Client: My target is a DUF1801 domain-containing protein: MTAEVDAYLAKLPENARATLEILRKTIRAVAPDATETISYGVPGFKLKRPLVSYGAARNHCALYVMSPAVMEALADELRGYDTSKGTVRFPIDQPLPAELVKKLVQRRIAETEAAT

The starting antibody Fv is: VH: DVQLQESGPSLVKPSQTLSLTCSVTGDSILRGDWSWIRKFPGNRLEYMGFVRLGIGTYYNPSLKSRISITRDTSKNQYYLDLNSVTTEDTATYYCANDDFDYWGQGTLVTVSA VL: DIVLTQSPATLSVTPGNSVSLSCRASQSVVFELHWYQQKSHESPRLLIKYTDKLMSGIPSRFSGSGSGTDFTLSINSVETEDFGMYFCQQSLENPLTFGGGTKLEIK

Predicted structure:
């Protein structure tokens, strides 16, 4: 799976790749036991259950949190970003702040563990 | 209040160049992507391309050898040139902003001998 | 190019009933799927971005769902102003592509 994630990132424009490598590194630090996956054509992280996925589209990057509850809990910190019920989108050349990523991933980990 | 408006000829002869203007008010074309889209008879929509700040352009590969999208920032306008048209280029042409939440009214261009 | 296939081609409904319109992608577009309404002699109107984000000014009876290759636009309790064409569009990669449309008409 890590090799497939490396291949996904290698095909991206340099700025998108650099931005998503920063995101990847931050998620890995928060969830060191998670394994990398490819789902629906994009990379992600999984413990027993899927945690988050991330990727690039034509004009932005996205972190797919896959949890409306987590998004709502951090609504104040997400103010100013383009969001959906389970997704935060950010400019290709402006990585998400590491503290925001940590909060999102930590809450997602807690959520998936409670569901187990 | 952002507004886009297409202008240009409604009739073009085969082998000629179709040239359209999109006039933008309420926003600057210096930011974001500024697009052209067309709708064929029968309701098929085709994304044609965009122009972006600087030298950035994108053209749909289906049109690459025939299409040019340019801009004039002093007039806040951008342009579509489609070379060597045929009757299959008959369509309603739209301009649209980066987020596709603002579209022009559309202009029907008929290609006929 | 990513091909978007909409079904049904035409959907007849009595006002007050609910409907679902389908869009299927030839490959995953993740959540990069958008919905437009187009009435006769009008420009397309963006209803929903990114699968489920309802645009400002669009009635709450419209909603979107799906992921990957299968997407749905739902209209709860169709009103007479809802009749017209509906198109899906993907923005995962260039060229941006549109579905063939579904015509929503009065039964």
């Amino acid at each position: 799976m890590t090799a497939e994630v490396d291949a996904y990132l290698a095909k991206l424009p340099e700025n998108a790749r650099a931005t998503l490598e920063i995101l990847r590194k931050t998620i890995r630090a928060v969830a060191p036991d998670a394994t990398e996956t490819i789902s629906y054509g994009v990379p992600g992280f999984k413990l027993k259950r899927p945690l988050v996925s991330y990727g690039a589209a034509r004009n932005h990057c996205a972190l797919y949190v896959m949890s409306p509850a987590v998004m709502e809990a951090l609504a104040d910190e997400l103010r100013g970003y383009d969001t959906s019920k389970g997704t935060v989108r950010f400019p290709i050349d402006q990585p998400l702040p590491a503290e925001l990523v940590k909060k999102l991933v930590q809450r997602r980990i807690a959520e998936t563990e409670a569901a187990t | 209040d952002v507004q886009l408006q297409e202008s240009g000829p409604s009739l073009v002869k085969p082998s000629q160049t179709l040239s359209l203007t999109c006039s933008v008010t309420g926003d600057s074309i210096l930011r974001g992507d500024w697009s052209w889209i067309r709708k064929f008879p029968g309701n098929r929509l085709e994304y044609m391309g965009f122009v972006r700040l600087g030298i950035g352009t994108y053209y749909n590969p289906s049109l690459k050898s025939r299409i040019s999208i340019t801009r004039d920032t002093s007039k806040n306008q951008y342009y579509l040139d489609l070379n060597s048209v045929t009757t299959e280029d008959t369509a309603t042409y739209y301009c649209a902003n980066d987020d596709f939440d603002y579209w022009g009214q559309g202009t029907l261009v008929t290609v006929s001998a | 190019d990513i091909v978007l296939t909409q079904s049904p081609a035409t959907l007849s409904v009595t006002p007050g009933n609910s409907v679902s319109l389908s869009c299927r992608a030839s490959q995953s577009v993740v959540f990069e799927l958008h919905w437009y309404q187009q009435k006769s002699h009008e420009s397309p109107r963006l209803l929903i971005k990114y699968t489920d984000k309802l645009m400002s000014g669009i009635p709450s009876r419209f909603s979107g769902s799906g992921s990957g290759t299968d997407f749905t636009l739902s209209i709860n309790s169709v009103e007479t102003e809802d009749f017209g064409m509906y198109f899906c569009q993907q923005s995962l990669e260039n060229p941006l592509t549109f579905g063939g449309g579904t015509k929503l008409e009065i039964k």

How does it sit?

Consultant: Every structure and binding effect here is computed, and none has been checked by experiment. Numbering runs sequentially along each chain.

Light-chain loops make most of the contacts, covering target Y40, V42 and Y64, the stretch from A57 to H60, and D82 and R89. Heavy-chain D33 forms a salt bridge with target R58, which also lies near the like charge of heavy-chain R52.

Client: What about heavy-chain T57->P with light-chain E93->R and L96->V?

Consultant: T57 and E93 have no steady contact, while L96 rests against target R58. Predicted affinity increases, and this mutant becomes the template. R93 hydrogen-bonds to the backbone of target A56, V96 still meets R58, and P57 makes no lasting contact. The new bond may explain the gain, though no mutation is isolated.

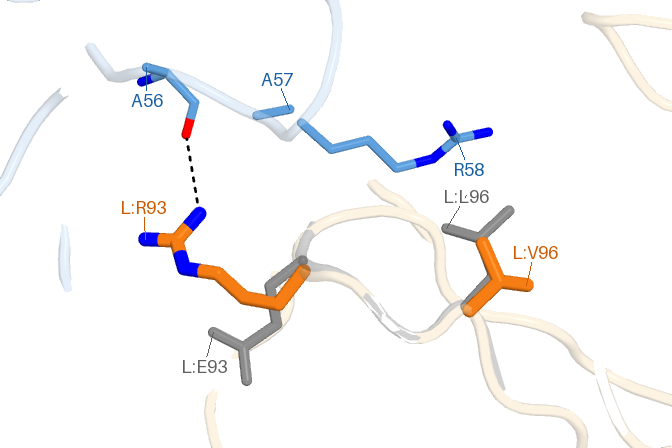
Light-chain E93->R and L96->V beside target A56, A57 and R58, with old side chains gray, new ones orange and target residues blue. Each close-up shows one of several predicted models, with close polar atoms joined by dashes; some don't hold up in repeat predictions, and the text doesn't count them.

Client: And light-chain V30->Y, K53->Y and S91->R?

Consultant: V30 nestles against target V42 and Y64, K53 pairs with target D82 near R89, and S91 grazes target A57 and R58. Predicted binding is far weaker, with no reliable pose. Crowding or loss of the salt bridge could be responsible.

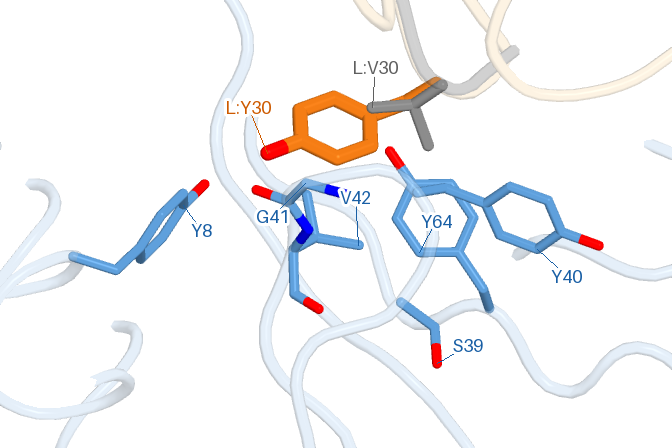
Light-chain V30->Y, overlaid on the template's pose, near target Y40, V42 and Y64.

Client: Light-chain E32->I, L92->Y and N94->Y?

Consultant: E32 and L92 both touch target A57. E32 also hydrogen-bonds to target H60, and L92 bonds backbone to backbone with target R58, which N94 brushes. The calculation strongly disfavors this mutant and cannot place it confidently. Isoleucine cannot replace the bond to H60, and the tyrosines may be too bulky.

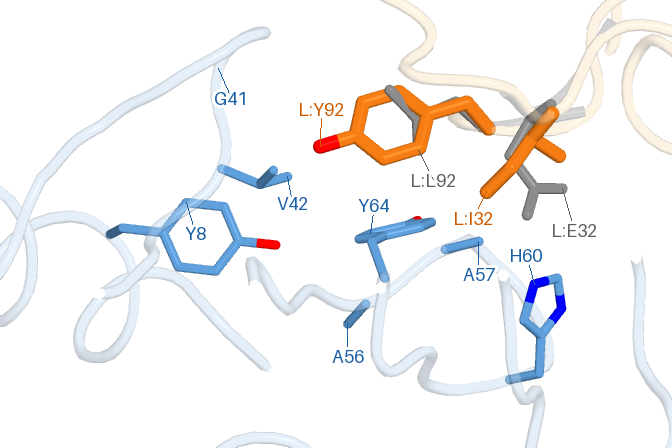
Light-chain L92->Y and E32->I, overlaid on the template's pose, near target A57 and H60.

Client: How about light-chain Y50->F, L92->V and R93->K?

Consultant: Y50 lies against target H60 and R89, L92 contacts target A57 and R58, and R93 bonds to target A56. Predicted affinity decreases. F50 keeps its packing, and V92 keeps the backbone bond to R58, while light-chain S91 gains one. However, V92 loses A57 and K93 loses A56, suggesting that the shorter side chains lack reach.

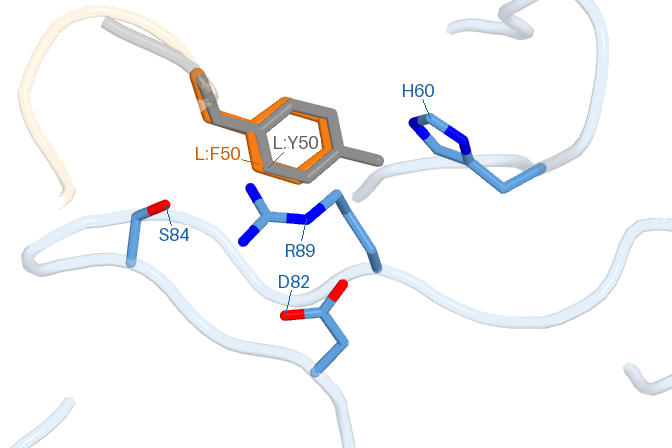
Light-chain Y50->F among target H60, D82, S84 and R89.

Client: Heavy-chain F100->E with light-chain Y50->K?

Consultant: F100 only skims target R58, and Y50 leans on target H60 and R89. The pair is predicted to impair binding. The antibody sits differently, with E100 hydrogen-bonding to H60, and K50 to target T83 and the backbones of L78 and Y81. These bonds apparently do not make up for the aromatic packing.

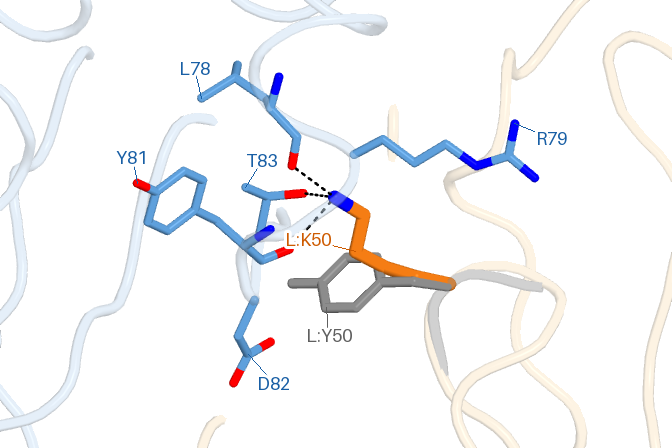
Light-chain Y50->K near target L78, Y81 and T83, with the template overlaid on the new pose.

Client: Light-chain V30->I and S91->D?

Consultant: V30 contacts target V42 and Y64, and S91 lightly touches target A57 and R58. Predicted affinity decreases sharply, and no dependable pose emerges. Isoleucine may overfill its space, or aspartate may be costly to bury.

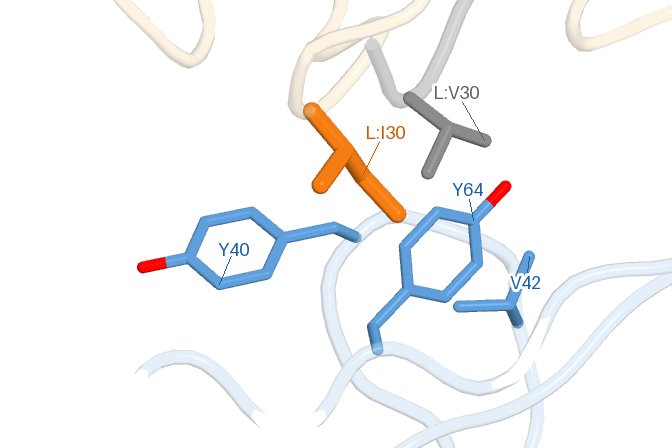
Light-chain V30->I beside target Y40, V42 and Y64.

Client: Light-chain M55->E and S91->G?

Consultant: M55 has no steady partner, and S91 just reaches target A57 and R58. This mutant is favored by the calculation, so both mutations join the template. G91 hydrogen-bonds through its backbone to R58, while E55 has no stable contact. Removing a side chain may make room for the arginine, although E55 could contribute indirectly.

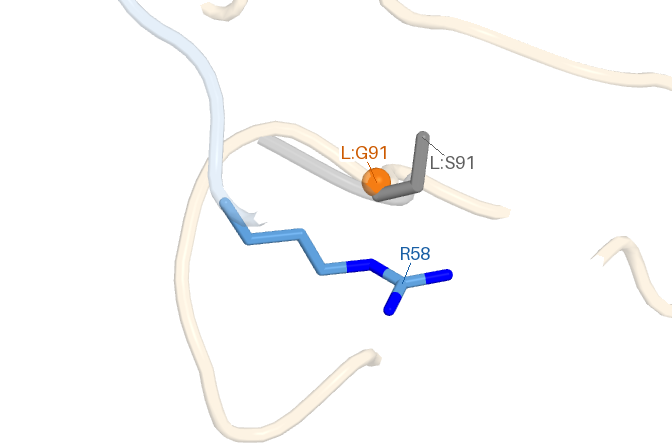
Light-chain S91->G beside target R58.

Client: What of light-chain E32->S, Y50->N and G91->E?

Consultant: E32 and Y50 together hold target A57, H60 and R89, and G91 bonds to target R58. Predicted binding is much weaker, leaving the pose uncertain. Shortening both partners of H60 probably removes support, and glutamate may crowd R58.

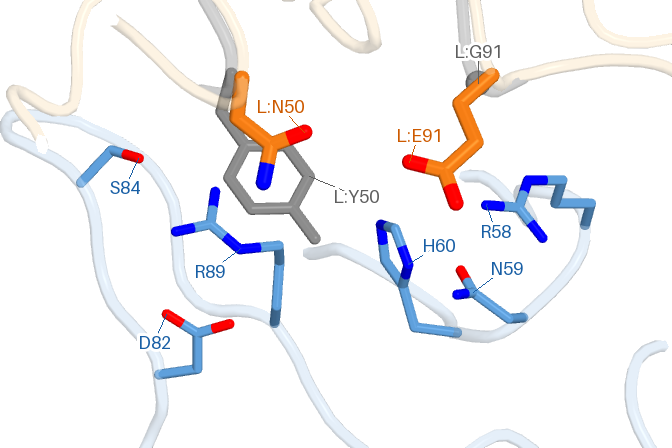
Light-chain Y50->N and G91->E, overlaid on the template's pose, near target R58, H60 and R89.

Client: Light-chain V30->I, F31->Y and G91->S?

Consultant: V30 and F31 share target Y64, V30 also meets target V42, and G91 bonds to target R58. The combination is predicted to impair binding severely, with no trustworthy pose. Isoleucine is again a suspect, but both times light-chain position 91 changes too.

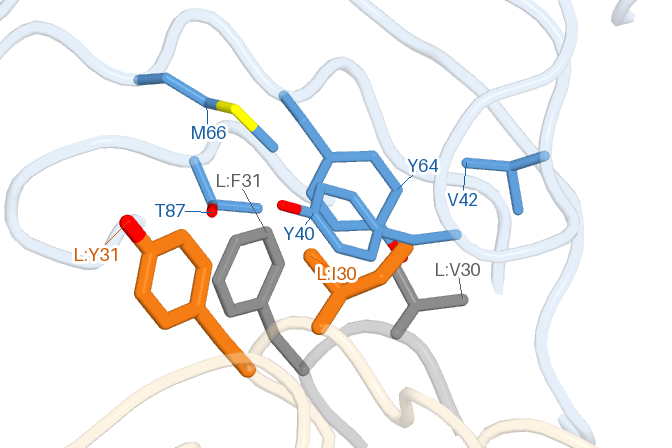
Light-chain V30->I and F31->Y near target V42, Y64 and M66.

Client: Light-chain V30->F, G91->S and R93->F?

Consultant: V30 sits on target V42 and Y64, while G91 and R93 bond to target R58 and A56, respectively. Predicted affinity decreases greatly, and the placement is unresolved. F30 may be too large, and the F93 ring cannot donate arginine's hydrogen bond.

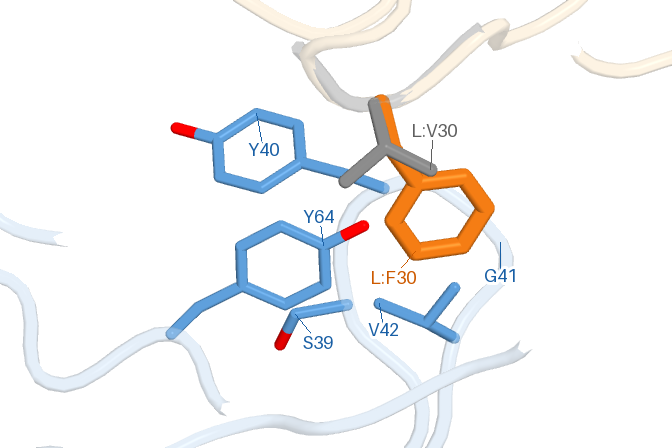
Light-chain V30->F, overlaid on the template's pose, near target Y40, V42 and Y64.

Client: And light-chain G91->S with V96->D?

Consultant: Both contact target R58, G91 through its backbone and V96 by packing. The mutant is heavily disfavored by the calculation. D96 gains a salt bridge to R58 and S91 bonds to its backbone, but light-chain L92 loses its own backbone bond there. Target Y40 trades contact with light-chain S67 for V30. The salt bridge may not repay this rearrangement and the cost of stripping water from aspartate.

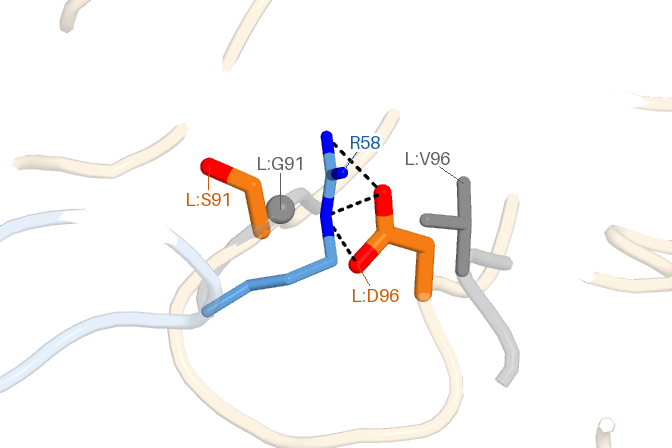
Light-chain G91->S and V96->D around target R58.

Client: Light-chain F31->L and G91->W?

Consultant: F31 presses against target Y64, and G91 bonds to target R58. Predicted binding is far weaker, without a convincing pose. Tryptophan plausibly crowds R58, while leucine gives up an aromatic pairing.

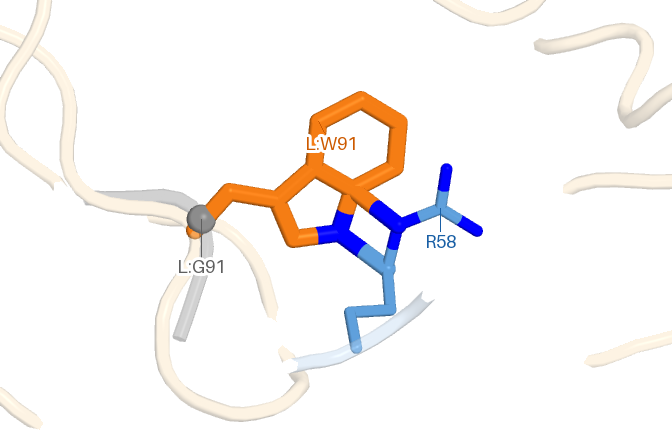
Light-chain G91->W beside target R58.

Client: Heavy-chain F100->L with light-chain F31->Y and T51->A?

Consultant: F100 grazes target R58, F31 meets target Y64, and T51 has no steady contact. Predicted binding is stronger, and the template takes all three. Y31 stays on Y64, while L100 and A51 make no lasting contact. Heavy-chain D98 gains a salt bridge and backbone hydrogen bond to R58, plus a hydrogen bond to target N59, though light-chain S28 and S67 lose their packing against target Y40. The benefit may be indirect, through a resettled heavy-chain loop, and cannot be assigned to one mutation.

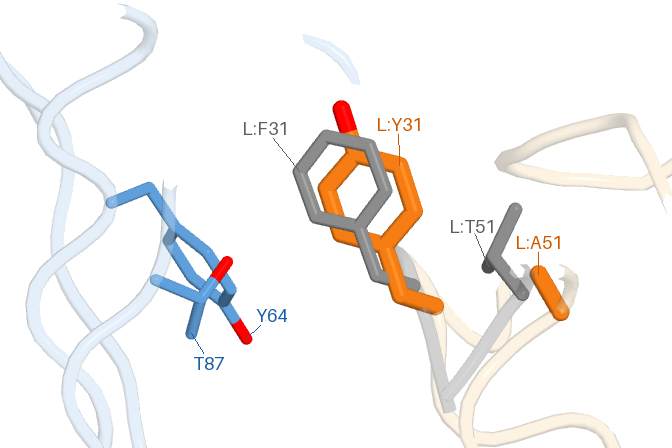
Light-chain F31->Y and T51->A near target Y64 and T87.

Client: Light-chain G91->F and R93->Y?

Consultant: In this template, G91 only brushes target A57 and R58, and R93 still bonds to target A56. Predicted affinity decreases steeply. F91 lies against target A57 and H60 and bonds backbone to backbone with R58, while Y93 touches target G41 and bonds to its backbone. R58 gains heavy-chain D33, Y47 and F50 as partners but loses light-chain N94 and the L92 backbone bond. The new contacts seem not to compensate for disturbing R58.

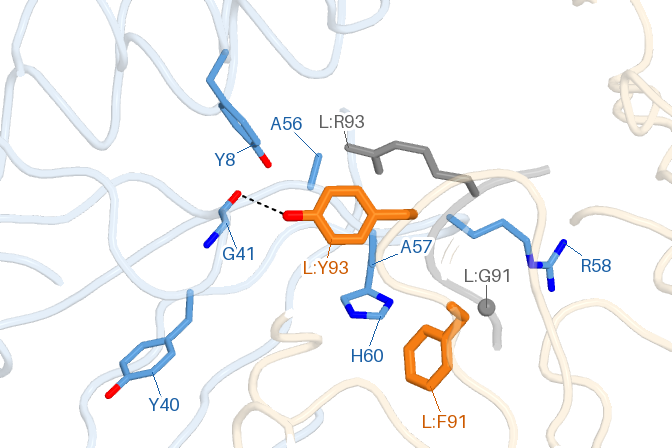
Light-chain R93->Y and G91->F near target G41, A57, R58 and H60.

Client: Light-chain L92->Y, R93->K and N94->G?

Consultant: These neighbors grip target A56, A57 and R58. The calculation strongly disfavors the mutant and yields no clear pose. Tyrosine may not fit, lysine may again miss A56, and glycine removes a side chain that supports R58.

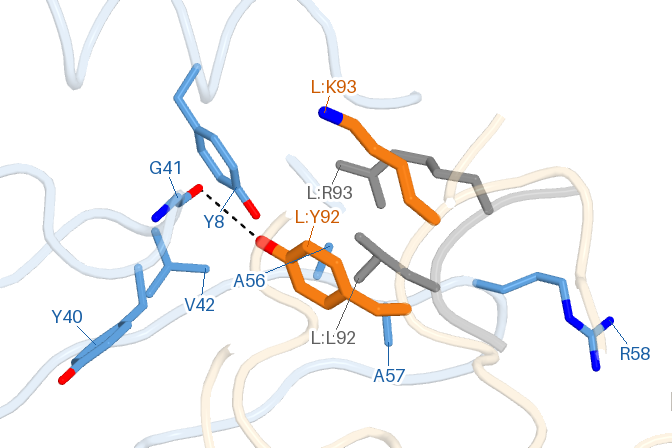
Light-chain L92->Y and R93->K near target A56, A57 and R58.

Client: Which design comes out best?

Consultant: It carries heavy-chain T57->P and F100->L, with light-chain F31->Y, T51->A, M55->E, S91->G, E93->R and L96->V: VH: DVQLQESGPSLVKPSQTLSLTCSVTGDSILRGDWSWIRKFPGNRLEYMGFVRLGIGPYYNPSLKSRISITRDTSKNQYYLDLNSVTTEDTATYYCANDDLDYWGQGTLVTVSA VL: DIVLTQSPATLSVTPGNSVSLSCRASQSVVYELHWYQQKSHESPRLLIKYADKLESGIPSRFSGSGSGTDFTLSINSVETEDFGMYFCQQGLRNPVTFGGGTKLEIK

Its predicted binding is far stronger than the starting design's, with moderate confidence in the modeled interface.

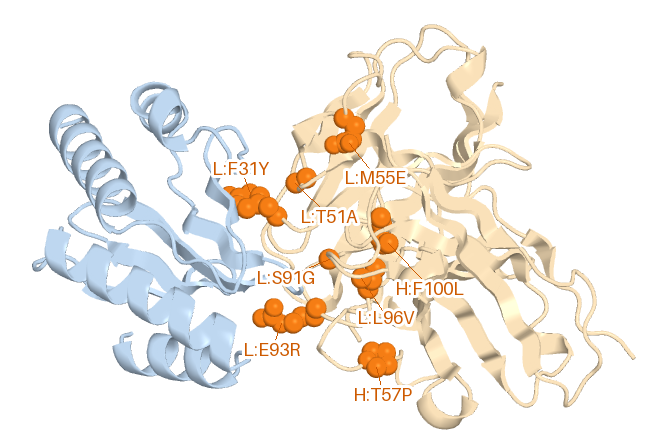
The final complex, with the target pale blue, the antibody pale orange and the mutated side chains as orange spheres.

Client: So what does this target want?

Consultant: The predictions favor surrounding target R58 with heavy-chain D98, the backbone of light-chain L92, and light-chain N94 and V96, with tiny G91 alongside. Nearby, light-chain R93 reaches target A56, and heavy-chain D98 and D99 bond to target N59. The favored light-chain surface also has compact V30 and an aromatic residue at 31 against target Y64, E32 and an aromatic residue at 50 against target H60, and positive K53 opposite target D82.

They disfavor mutants that enlarge light-chain position 30, put bulk or charge at 91, replace L92 or R93, or place an acid at 96. Because the mutations come in groups, each individual preference remains an inference.